Designing an antibody against a putative Brevibacillus DNA-binding protein

The target, a putative DNA-binding protein from Brevibacillus: MILLETVGQRIRKLRKANNWTQEQFANRVNVSPQKVSNWERDYTSPSVEDIARIAQICNTESDYILTGRTSPLTSSAKSDKHLSEFENLFFFELDKLSEEDKKKALEHVRYLRYIAEQQK

The starting Fv, with heavy (HC) and light (LC) chains each numbered sequentially: VH: QVQLQESGPGLVKPSETLSLTCTVSGGSVGGLQKSWIRQPPGKGLEWIGYINSLGRTSYNPSLKSRVTISVDTAKNQFSLNLNSVTAADTAVYYCARIEEEESDDVNYAWSAMVWGQGTPVTVSS VL: DIVMTQSPLSLPVTPGEPASMSCRSSQSLLDEDDNEYFDWYLQKPGQSPQLLIYLASKRASGVSDRFSGSGSGTNFTLKISRVEAEDVGVYYCMQSVNKIYTFGPGTKVDIK

All structures and binding outcomes here are predictions, with no measurements behind them.

1. Problem: HC Ile98, in CDR-H3, rests against target Tyr43. Is the I98F variant a weaker or stronger predicted partner for the target? Solution: Weaker, it appears, so the start remains the running best. No reliable binding arrangement emerges; the larger ring may fit poorly among its present neighbors.

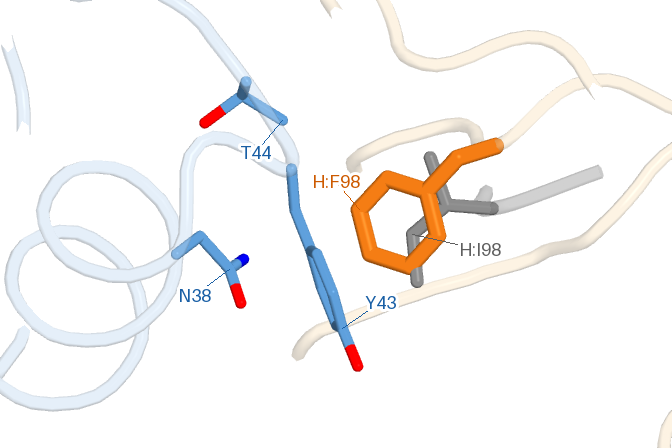
HC I98F near target Asn38, Tyr43 and Thr44, with the old side chain gray, the new one orange and target residues blue. The close-ups each come from a single predicted structure, whose polar contacts are dashed; the text counts only contacts that most of the models share.

2. Problem: LC Asp33, in CDR-L1, forms salt bridges with target Arg12, Arg15 and Lys16, and lies near Gln22 and like-charged Glu40. Is D33N predicted to bind more strongly or weakly than the running best? Solution: More weakly, and it is dropped. Asn touches Gln22 and hydrogen-bonds to Arg15, but the salt bridges vanish. This basic patch probably needs a negative partner, despite Glu40.

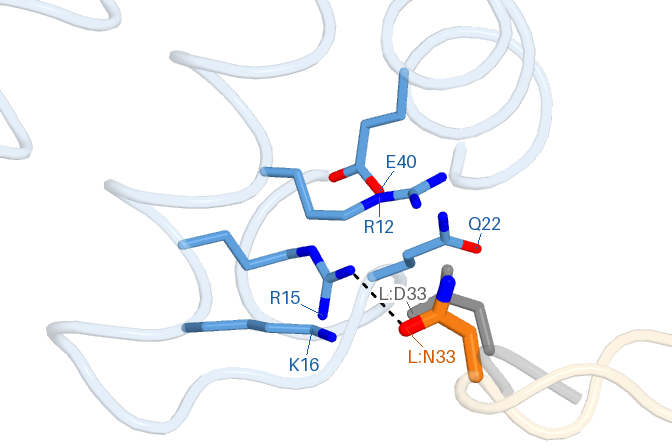
LC D33N near target Arg12, Arg15, Lys16, Gln22 and Glu40.

3. Problem: HC Leu32, in CDR-H1, contacts target Thr44. Does predicted binding go up, down or stay flat after L32K? Solution: Up, giving a new running best. Lys only grazes target Tyr43 and Thr44, while HC Val106 gains contact with target Asn30 and Val31, and HC Ser111 hydrogen-bonds to target Asn38. The benefit may be indirect, through CDR-H3.

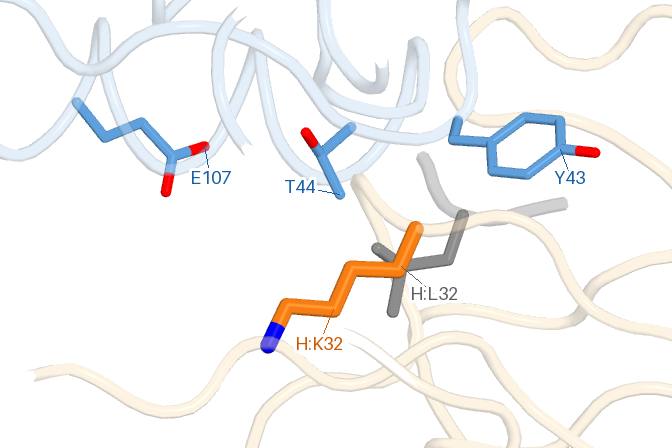
HC L32K with target Tyr43, Thr44 and Glu107.

4. Problem: HC Gln33, in CDR-H1, lies against target Tyr43, and their backbones share a hydrogen bond. Would Q33R make the binder better? Solution: Probably not; its predicted binding is far worse, and Gln stays. The complex becomes uncertain. A long, positive side chain may be hard to accommodate so near target Arg41.

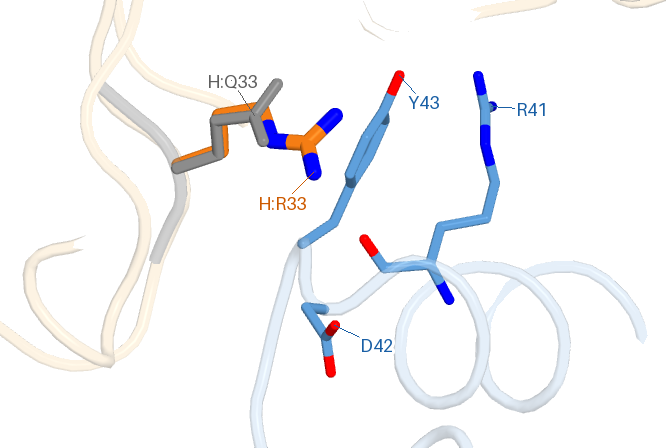
HC Q33R, overlaid on the earlier pose, near target Arg41, Asp42 and Tyr43.

5. Problem: HC Q33P alters the same backbone partner of target Tyr43. Is this variant a weaker or stronger predicted partner? Solution: Much weaker, it appears, with no dependable docking, so it is discarded. Proline lacks an amide hydrogen and restricts the backbone, either of which could disrupt the pairing.

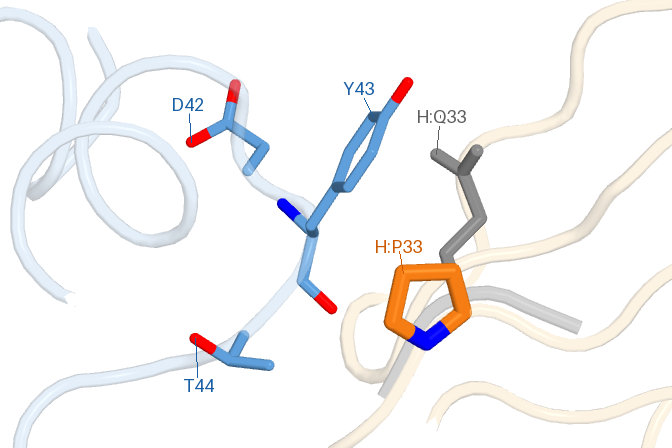
HC Q33P, overlaid on the earlier pose, near target Asp42, Tyr43 and Thr44.

6. Problem: HC Lys32 brushes target Tyr43 and Thr44, HC Gln33 and Ile98 contact Tyr43, and HC Tyr108 has no steady partner. Which better describes HC K32R/Q33L/I98F/Y108E: a stronger predicted binder or a weaker one? Solution: A stronger one, and all four mutations carry forward. Arg32 meets target Thr44, Leu33 keeps both Tyr43 interactions, Phe98 spans Asn38, Tyr43 and Thr44, and Glu108 stays free. Some contacts go, including LC Ser96's backbone bond to target Arg41. Since I98F hurt alone, its ring may need these new neighbors, though no single mutation can be credited.

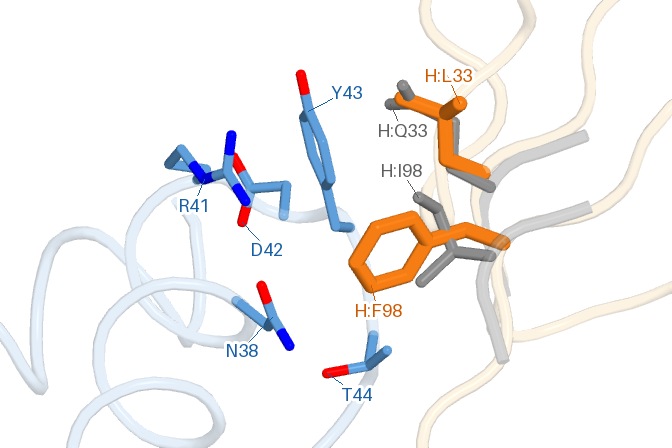
HC I98F/Q33L near target Asn38, Arg41, Asp42, Tyr43 and Thr44.

7. Problem: LC Tyr37, in CDR-L1, leans on target Arg41. Up, down or flat: predicted binding after Y37H? Solution: Sharply down, so Tyr stays. His scarcely reaches Arg41. Its smaller, more polar ring is probably a poorer surface for arginine to lie against.

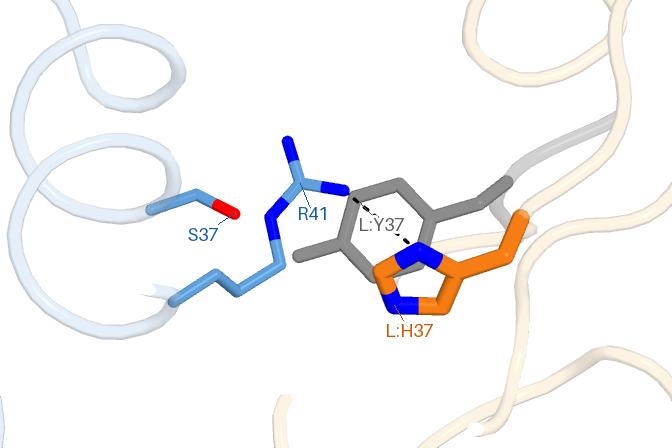
LC Y37H near target Ser37 and Arg41.

8. Problem: HC Leu54, in CDR-H2, touches target Thr6 and Asp42, while HC Phe98 covers target Asn38, Tyr43 and Thr44. Would L54R/F98T improve the binder? Solution: Probably not; predicted binding is far worse, and both are dropped. No trustworthy complex forms. Arg may crowd its site, or Thr may leave a gap; this trial cannot separate the two.

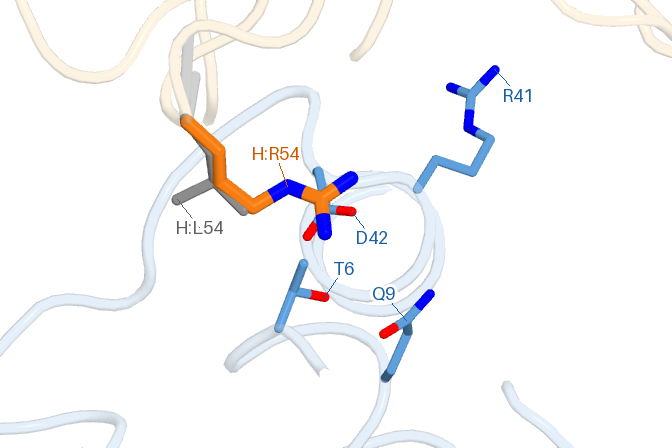
HC L54R, overlaid on the earlier pose, near target Thr6, Gln9, Arg41 and Asp42.

9. Problem: HC Glu100 forms a salt bridge with target Lys35, touches Thr44 and, like HC Ser111, hydrogen-bonds to Asn38. LC Glu32 pairs with target Arg12, and LC Ser96 skims Arg41 and Tyr43. Is HC E100Y/S111K with LC E32D/S96W a weaker or stronger predicted partner? Solution: Far weaker, it appears, and the set is rejected. Its placement is uncertain. Losing the charge pair with Lys35 and replacing small serines with bulky residues are both plausible causes.

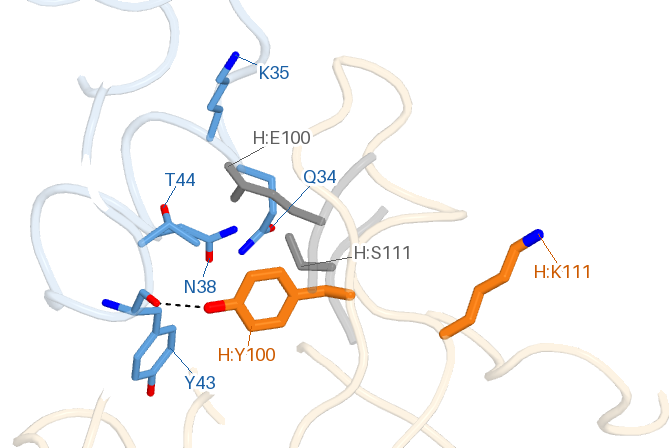
HC E100Y/S111K near target Gln34, Lys35, Asn38, Tyr43 and Thr44.

10. Problem: HC Arg32 contacts target Thr44, LC Glu32 and Asp33 engage the target's Arg12, Arg15 and Lys16 patch, and LC Asn35 hydrogen-bonds to target Gln22. Does HC R32T with LC E32Q/D33Q/N35H give a stronger or weaker predicted binder? Solution: A much weaker one, without a convincing pose, so none is kept. Neutralizing both acids is a likely contributor, consistent with D33N.

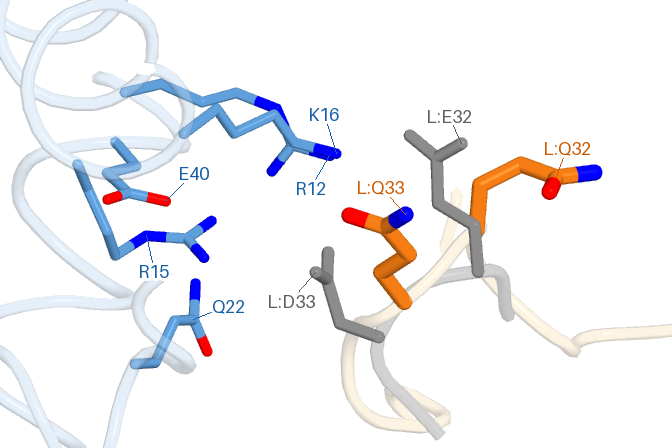
LC D33Q/E32Q near target Arg12, Arg15, Lys16, Gln22 and Glu40.

11. Problem: HC Ser111, in CDR-H3, hydrogen-bonds to target Asn38. Up, down or flat: predicted binding after S111Q? Solution: Flat, and Ser stays. Gln only brushes target Gln34 and Asn38, while the HC Glu101 backbone gains a bond to target Lys35. The serine's bond seems dispensable or compensated.

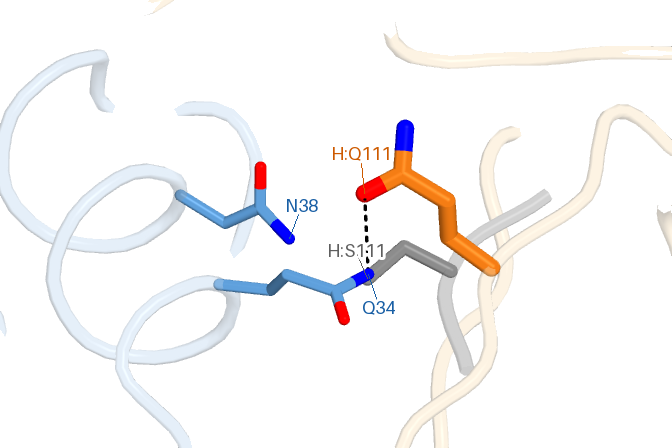
HC S111Q near target Gln34 and Asn38.

12. Problem: HC Gly31 skirts target Tyr43, Thr44 and Ser45, HC Asn52 touches target Asp42, HC Arg56 bonds to the target's Leu4 backbone, and HC Phe98 covers target Asn38, Tyr43 and Thr44. Would G31L/N52H/R56Y/F98I make the binder better? Solution: Probably not; predicted binding is worse, and the running best stands. The pose shifts, and HC Arg32 leaves target Thr44. Leu31 and His52 contact much what their predecessors did, Tyr56 trades the Leu4 bond for Thr6 contact, and Ile98 reaches only Tyr43. The lost bond and reduced packing may both contribute.

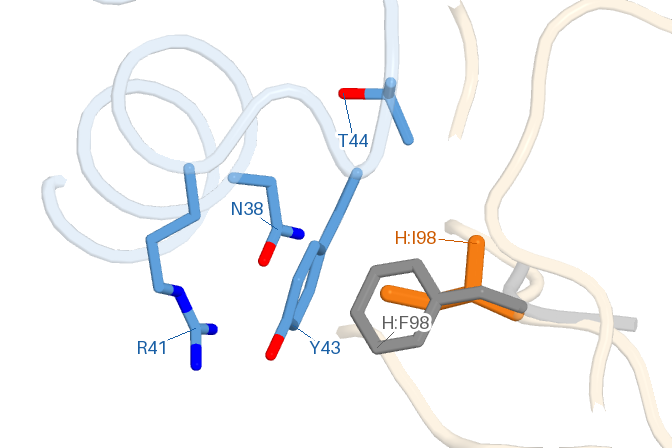
HC F98I near target Asn38, Arg41, Tyr43 and Thr44.

13. Problem: HC Ser53, in CDR-H2, touches target Thr44 and bonds to the Asp42 backbone through both its backbone and hydroxyl. LC Tyr101, in CDR-L3, hydrogen-bonds to target Tyr43. Is HC S53A with LC Y101H a weaker or stronger predicted partner? Solution: Stronger, it appears, and it becomes the running best. Ala keeps the backbone pairing and Thr44 contact, and His still bonds to Tyr43. The serine hydroxyl seems expendable, but the contacts do not explain the gain.

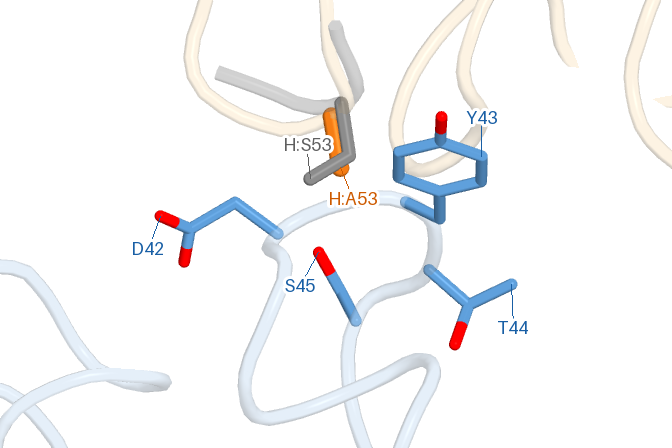
HC S53A near target Asp42, Tyr43, Thr44 and Ser45.

14. Problem: HC Leu54 sits against target Thr6 and Asp42. Is the L54S variant a stronger or weaker predicted binder than the running best? Solution: A stronger one, and it carries forward. Ser keeps both contacts and adds a hydrogen bond to Asp42. A small hydroxyl group probably suits this polar spot better than a hydrophobic branch.

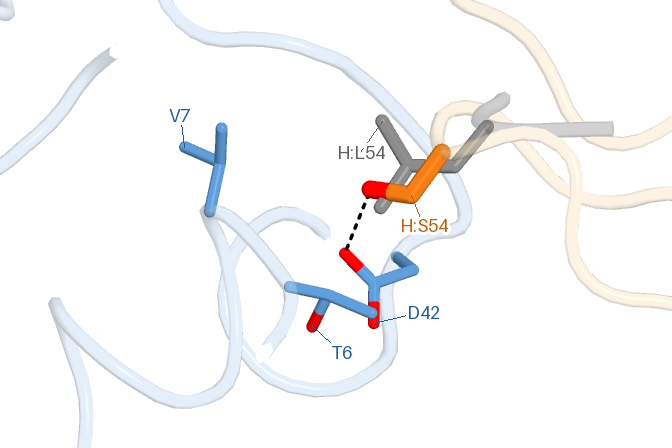
HC L54S near target Thr6, Val7 and Asp42.

15. Problem: In CDR-H3, HC Asn107 has no lasting target contact, and HC Ser111 now only grazes target Asn38. Up, down or flat: predicted binding after N107H/S111L? Solution: Flat, so neither is kept. His skims target Ser32 and Pro33, and Leu finds no steady partner. Both positions seem peripheral.

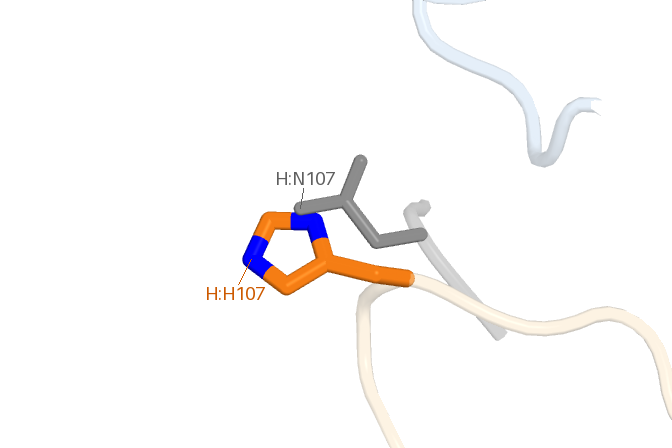
HC N107H, with the old binder overlaid on the new pose and no target residue close enough to draw.

16. Problem: LC Tyr37 still lies against target Arg41. Would Y37F make the binder better? Solution: Probably not; predicted binding looks unchanged, and Tyr stays. Phe preserves the contact. Together with Y37H, this suggests that the six-membered ring matters and the hydroxyl does not.

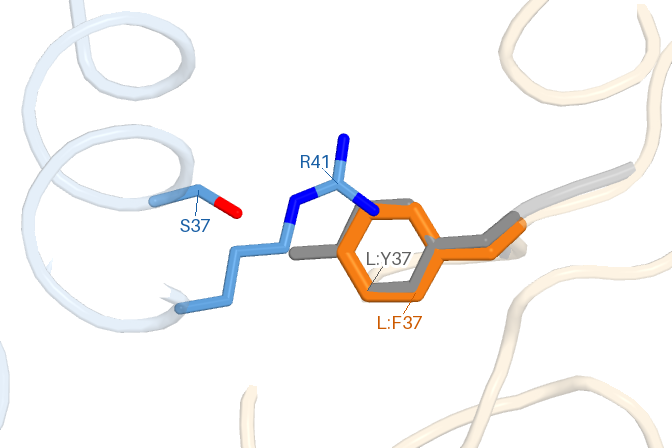
LC Y37F near target Ser37 and Arg41, with the old binder overlaid on the new pose.

The best design comes from trial 14. It carries HC L32R/Q33L/S53A/L54S/I98F/Y108E and LC Y101H, and is predicted to bind far better than the start, with a confidently modelled interface.

Its sequence: VH: QVQLQESGPGLVKPSETLSLTCTVSGGSVGGRLKSWIRQPPGKGLEWIGYINASGRTSYNPSLKSRVTISVDTAKNQFSLNLNSVTAADTAVYYCARFEEEESDDVNEAWSAMVWGQGTPVTVSS VL: DIVMTQSPLSLPVTPGEPASMSCRSSQSLLDEDDNEYFDWYLQKPGQSPQLLIYLASKRASGVSDRFSGSGSGTNFTLKISRVEAEDVGVYYCMQSVNKIHTFGPGTKVDIK

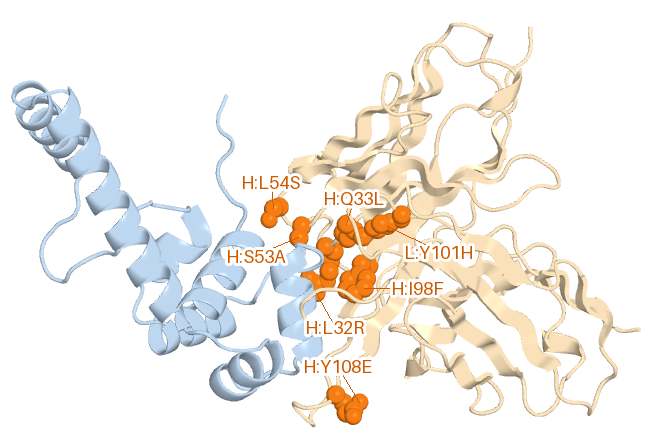
The final complex, with the target pale blue, the binder pale orange and side chains that differ from the start as orange spheres.

The predictions favor a binder that grips the target's loop from Asp42 to Ser45 through backbone hydrogen bonds at HC Gly31, Leu33 and Ala53. Around these, they favor a small hydrogen-bond donor at HC position 54 for target Asp42, and His at LC position 101 for target Tyr43. HC Phe98 suits target Asn38, Tyr43 and Thr44, but is favored only in a design that also has HC Arg32, Leu33 and Glu108.

On the target's helices, the favored designs keep acids at LC positions 32 and 33 for Arg12, Arg15 and Lys16, and at HC position 100 for Lys35. They offer Tyr or Phe at LC position 37 to target Arg41. The predictions argue against neutralizing LC Asp33, placing Arg or Pro at HC position 33, or shrinking LC Tyr37 to His.